Researcher: The target is a head-tail adaptor protein from Alphaproteobacteria: MALIFLDPGLLRRRVRLEAAVAVPDGSGGIRQSFGEVAELSAHVEPVSAEVQERFAAREGRVTHRVICRFRPDVVRGMAFVFQGRRLAIRTVHDPDESERFLVCRCEEEA

The starting design is a 76-residue minibinder: RNLLAALDRPDLRAFLTRIFSRIGLSLDEAVELVRRNPEFAERFASAVRFFDSGPDPATIEENIEVWADYFREALQ

The predicted pose of the binder on its target:
Amino acid sequence: MALIFLDPGLLRRRVRLEAAVAVPDGSGGIRQSFGEVAELSAHVEPVSAEVQERFAAREGRVTHRVICRFRPDVVRGMAFVFQGRRLAIRTVHDPDESERFLVCRCEEEA
Amino acid sequence: RNLLAALDRPDLRAFLTRIFSRIGLSLDEAVELVRRNPEFAERFASAVRFFDSGPDPATIEENIEVWADYFREALQ
């Protein structure tokens, strides 16, 4: 695979990276909450309706692709939050394994 | 070219100077590269367009290294 080089001008949307946190609910139980891990700049693009239908048939629903600077703590189960929208991270990969960028396939939560 | 007119703007000049300092280039050296290296000139134009779009200050600070790497790649 050839090196992938991204125009940094695309990394312009501020998003909040959140992780699931188990929190006591005050009555002896646990509820899931989300805590902010970081705020970062990313490229967020929707996946076409045709591609969304293909993913839904195979892999679950993928609605967006999010590209950000490499960091080791971005994993499946986290989410990107921006403009009141929450994009759950379904897959994460380093497209050329150079530790420069991550490509995240995400599902927007209804 | 009009690209070098960007250096007459103090805020943009400061942004570009920060990037170029990370890769060991003076502003004068960068100007010369814009004139004779088409790939470098294209990346310079991209940086100017990015800055002109009014990015969040945090985006600017966070990505200085990414911009530096982008320019460095044009010299490889």

Where do they meet?

Modeller: The site includes the target's F5 to R14 stretch, E39 to S41, R69 and R100, mixing nonpolar surface with arginines. The binder faces it mainly with helices 4 and 5. All structures and outcomes here are computed, not measured.

Researcher: What does F50L/N63H/D69S do to the binder?

Modeller: F50 rests on target G9, N63 grazes target L11 and S41, and D69 has no stable contact. The mutant is computed to be strongly unfavorable, with no reliable pose. Leucine may cover the exposed glycine less well than a ring, though no change is isolated.

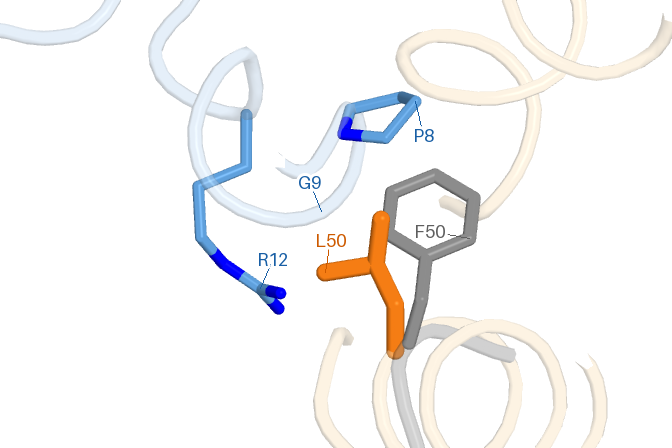
F50L overlaid on the parent pose near target P8, G9 and R12, with the old side chain gray, the new orange and the target blue. In every panel, a dashed line is a polar contact in that particular model; some don't hold up in repeat predictions, and the text doesn't count them.

Researcher: And Y70E/E73L, in helix 5?

Modeller: Y70 lies against target F5, D7 and P8, while E73 touches target F5 and pairs with target R100. This is computed to be very unfavorable. No dependable pose emerges, plausibly because aromatic packing and a salt bridge go together.

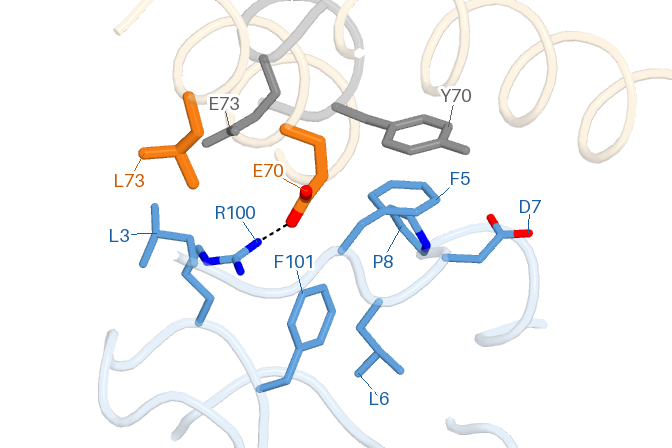
Y70E/E73L beside target F5, D7, P8 and R100.

Researcher: What about N63M/E73D?

Modeller: N63 only skims the target, whereas E73 meets target F5 and R100. The pair is computed to be favorable and becomes the parent sequence. M63 packs against target P8 and L11, and D73 keeps the salt bridge but leaves F5. Binder T59 and D69 gain contacts with target R14 and R100, respectively. Methionine probably suits the nonpolar patch better than asparagine.

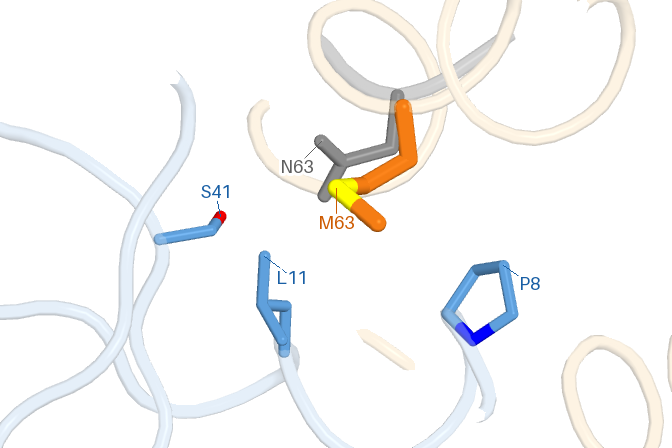
N63M with target P8, L11 and S41.

Researcher: From there, A58Q/E62Q/M63V?

Modeller: A58 brushes target R14. E62 forms a salt bridge with that arginine and hydrogen bonds with target S41 and R69, and M63 covers target P8 and L11. The result is computed to be strongly unfavorable, without a trustworthy pose. Lost charge and valine's shorter reach could both contribute.

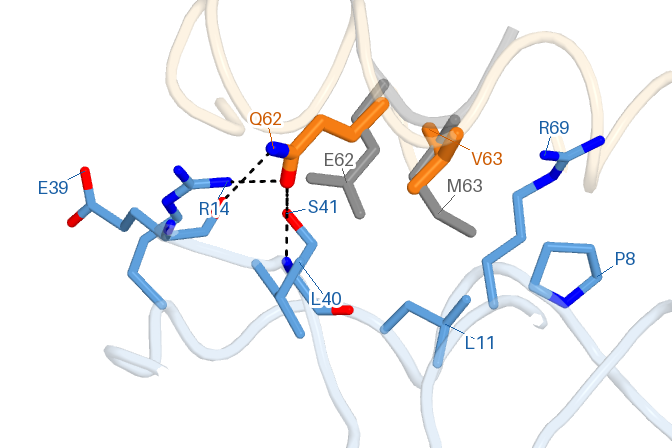
E62Q/M63V among target P8, L11, R14 and S41.

Researcher: How does D56S/M63N/W67H fare?

Modeller: Loop residue D56 touches target R14, while M63 and W67 cover target P8, G9 and L11. It is computed to be unfavorable. S56 disengages, N63 meets target R69 instead, H67 keeps only target P8, and binder E62 loses its salt bridge. Smaller, polar residues probably cover the patch poorly.

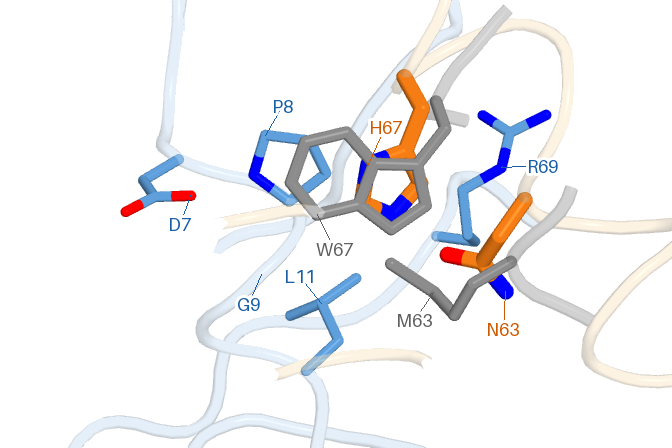
W67H/M63N near target P8, G9, L11 and R69.

Researcher: And A14S/M63N/W67F?

Modeller: A14, in helix 2, has no lasting contact, while M63 and W67 share target P8. This combination is computed to be highly unfavorable and cannot be placed reliably. Reduced nonpolar coverage is again a plausible cause.

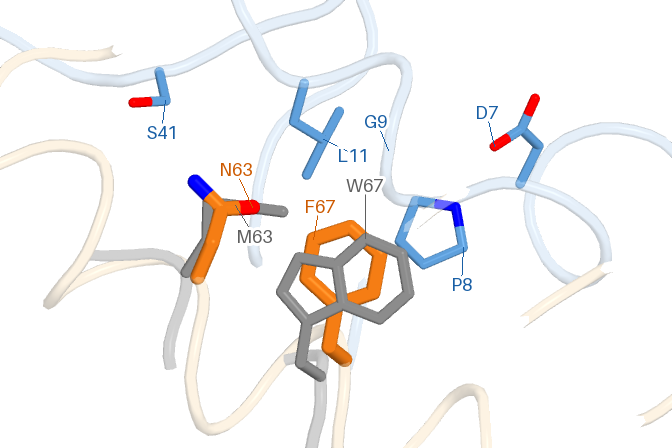
W67F/M63N beside target P8, G9 and L11.

Researcher: What happens with S53G/D73G?

Modeller: S53 hydrogen-bonds to target R12, and D73 pairs with target R100. The glycines are computed to be unfavorable. Both interactions disappear, as does binder D69's packing on target R100. Glycine may also loosen the helices.

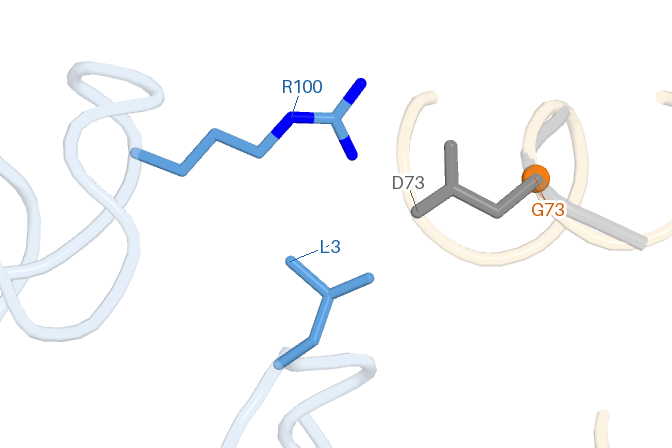
D73G with target L3 and R100.

Researcher: What of V31A/V66A?

Modeller: V31, in helix 3, has no stable contact, and V66 sits against target P8, R69 and F101. The mutant is computed to be unfavorable. A66 loses target F101, while binder M63 gains target R69. Trimming V31 might weaken the binder's own packing.

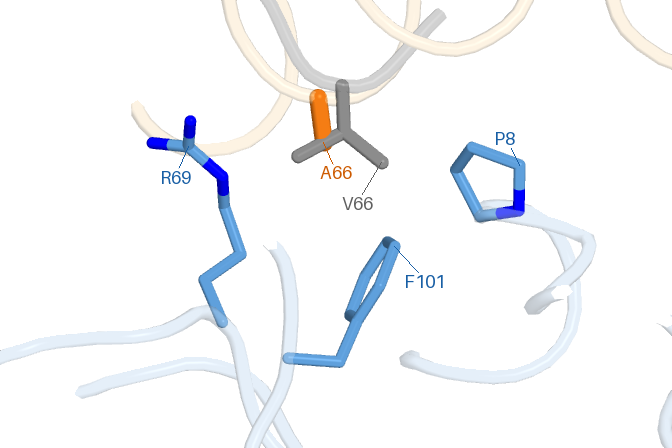
V66A among target P8, R69 and F101.

Researcher: And E65D/V66A?

Modeller: E65 grazes target R69, and V66 again meets target P8, R69 and F101. This pair is computed to be favorable and is carried forward. D65 still grazes the arginine, and the other contacts shift as in the previous mutant, so they do not explain the reversal. With V66A shared, the difference presumably comes from keeping V31, adding D65, or both.

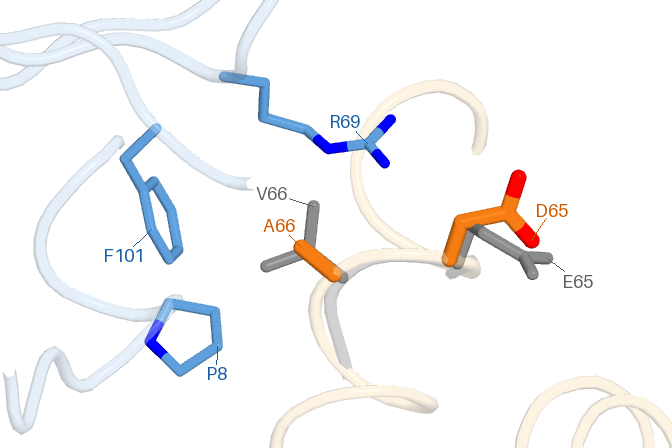
V66A/E65D near target P8, R69 and F101.

Researcher: How about R36S/R43F, in helices 3 and 4?

Modeller: Neither arginine steadily touches the target. Replacing them is computed to be strongly unfavorable. The new residues make no stable contact either, but binder S46 loses its hydrogen bond to target D7. That hardly explains so large an effect.

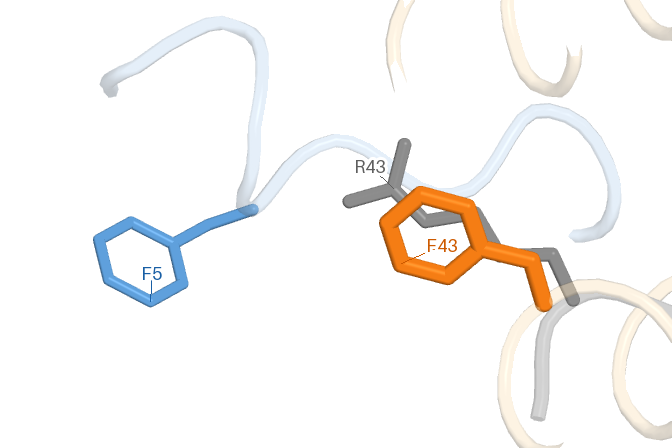
R43F with target F5.

Researcher: And S46H/A58D/A66D?

Modeller: S46 bonds to target D7, A58 skims target R14, and A66 contacts target P8 and R69. The set is computed to be very unfavorable, leaving the pose uncertain. Burying a carboxylate against proline may be costly, as may replacing the small serine.

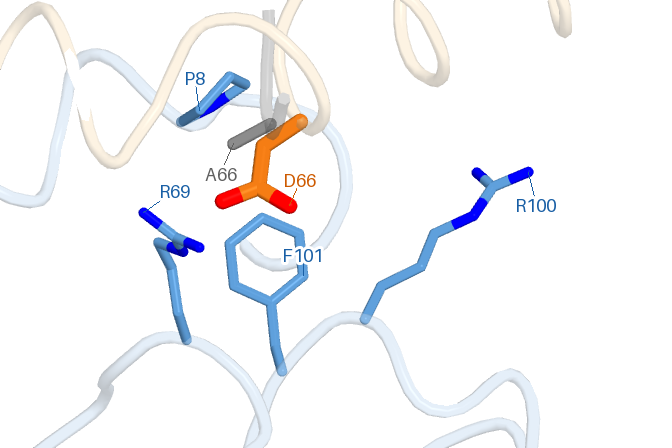
A66D beside target P8, R69, R100 and F101.

Researcher: What does F50V/E62N do?

Modeller: F50 covers target G9, and E62 engages target R14, L40, S41 and R69. It is computed to be strongly unfavorable, and no convincing pose results. Asparagine lacks glutamate's charge and reach, and valine lacks the ring, so either could matter.

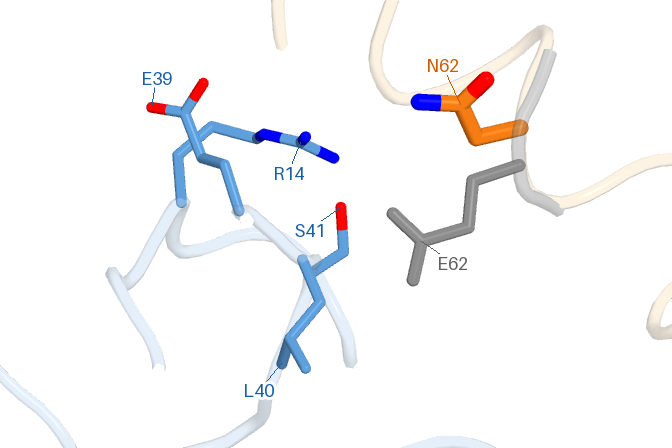
E62N overlaid on the parent pose near target R14, L40 and S41.

Researcher: And P55V/D56S/W67H?

Modeller: Loop residue P55 has no steady partner, D56 touches target R14, and W67 covers target P8 and G9. These changes are computed to be highly unfavorable. The binder sits differently, with H67 on target L10 and S56 grazing target D96. Tryptophan may help hold the original orientation.

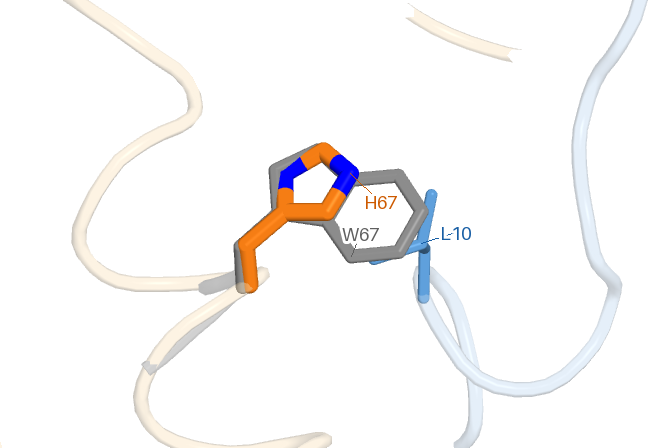
W67H near target L10, with the old binder overlaid on the new pose.

Researcher: What about E39L/E62Y/W67F?

Modeller: Binder E39 has no stable contact, E62 holds target R14 and S41, and W67 lies over target P8 and G9. The mutant is computed to be very unfavorable, with no reliable placement. Disturbing polar and nonpolar anchors together is a likely reason.

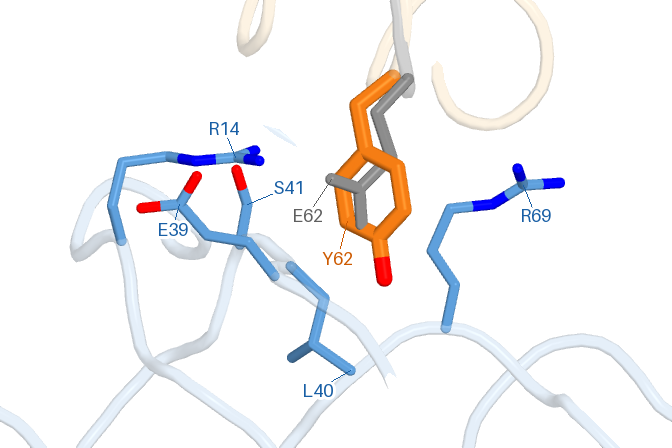
E62Y overlaid on the parent pose near target R14, S41 and R69.

Researcher: And S46K/M63H?

Modeller: S46 bonds to target D7, and M63 nestles against target P8, L11 and R69. The pair is computed to be strongly unfavorable. K46 only brushes target D7 despite its opposite charge, H63 loses target P8, and binder T59 and E62 lose hydrogen bonds. Fit may matter more here than added charge.

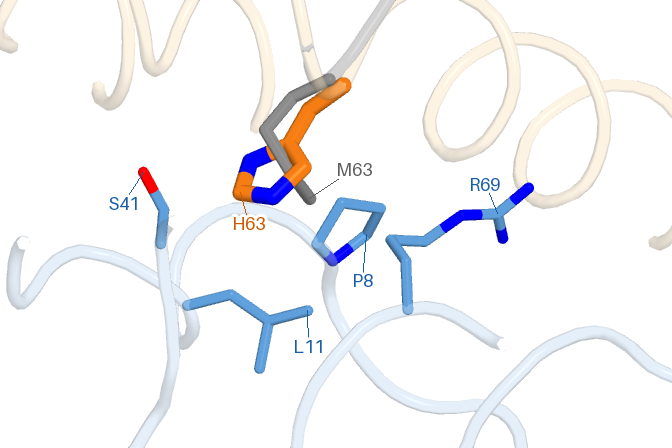
M63H among target P8, L11, S41 and R69.

Researcher: How does E62V/D65Y compare?

Modeller: E62 links target R14 and S41, while D65 skims target R69. This is computed to be unfavorable. The pose changes, putting V62 on target V103 and Y65 on target E45. Valine cannot make glutamate's side-chain bonds, which may explain the move.

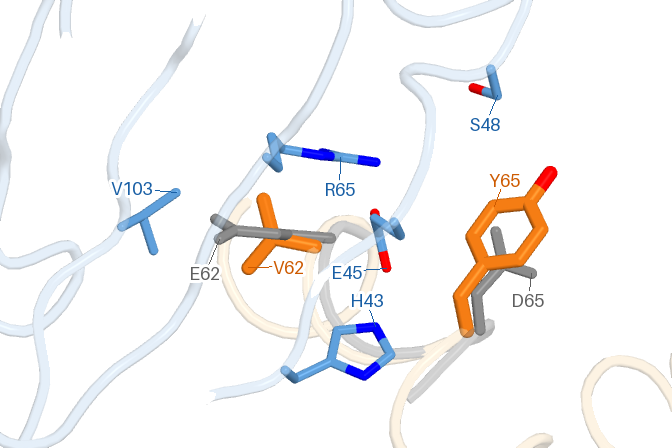
E62V/D65Y near target E45 and V103, with the old binder overlaid on the new pose.

Researcher: And F51H/P55V/E61D?

Modeller: These positions span helix 4, the loop and helix 5, and none steadily contacts the target. The mutant is computed to be favorable and becomes the parent sequence. V55 packs against target R12, which loses its hydrogen bond to binder S53, while H51 and D61 stay unengaged. The new packing may help, but P55V also appears in an unfavorable mutant and cannot take sole credit.

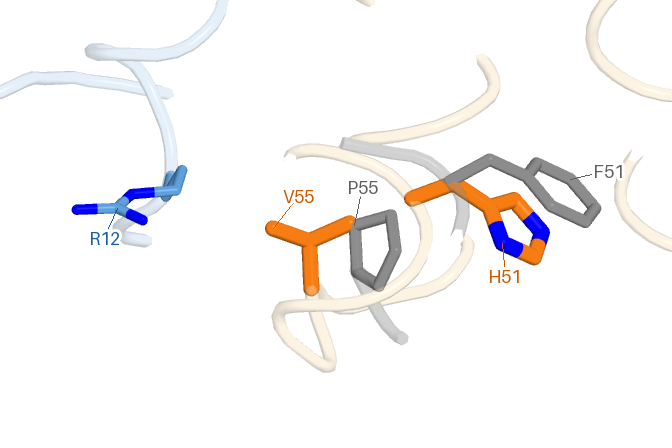
P55V/F51H with target R12.

Researcher: What about D56E/Y70A?

Modeller: D56 touches target R14, and Y70 lies on target D7 and P8. The outcome is computed to be strongly unfavorable. E56 makes a backbone hydrogen bond to target R14, A70 touches target F5 and P8, and binder E62 loses its bond to target R69. Alanine probably cannot replace the ring's broad surface.

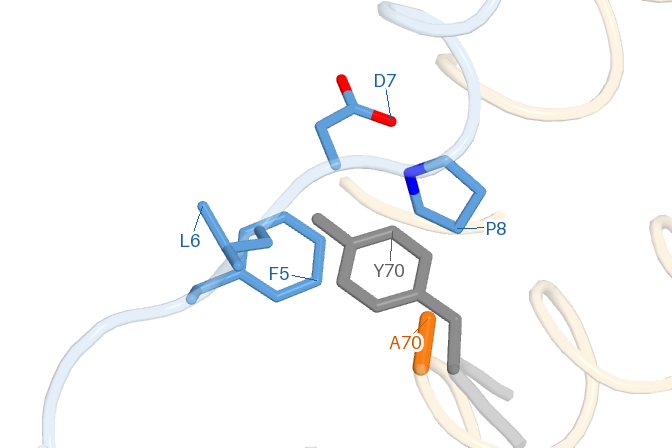
Y70A beside target F5, L6, D7 and P8.

Researcher: Which design is best overall?

Modeller: The one carrying F51H/P55V/E61D/N63M/E65D/V66A/E73D. It has a confidently predicted interface and is computed to be far more favorable than the start: RNLLAALDRPDLRAFLTRIFSRIGLSLDEAVELVRRNPEFAERFASAVRFHDSGVDPATIDEMIDAWADYFRDALQ

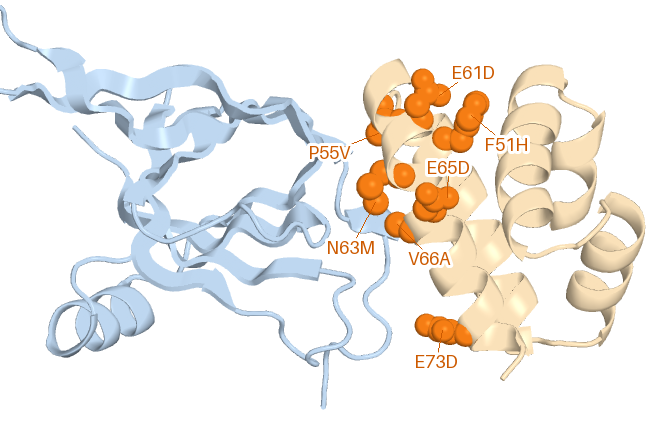
The final complex, with the target pale blue, the binder pale orange and side chains that differ from the start as orange spheres.

Researcher: What does this target want from a binder?

Modeller: The predictions favor nonpolar cover over target P8, G9 and L11, supplied by methionine at binder position 63 and the aromatics F50, W67 and Y70. Around that patch they favor specific polar partners: binder E62 and T59 for target R14 and S41, an acid at binder 73 for target R100, and binder S46 for target D7. Binder V55 can rest on target R12, and alanine can suffice at binder 66.

They disfavor shrinking those aromatics, removing the acids at 62 and 73, putting polar residues at 63, or enlarging S46. Even positions without steady contacts, such as binder R36 and R43, deserve caution. Every mutant combines changes, so these preferences for individual positions remain inferences.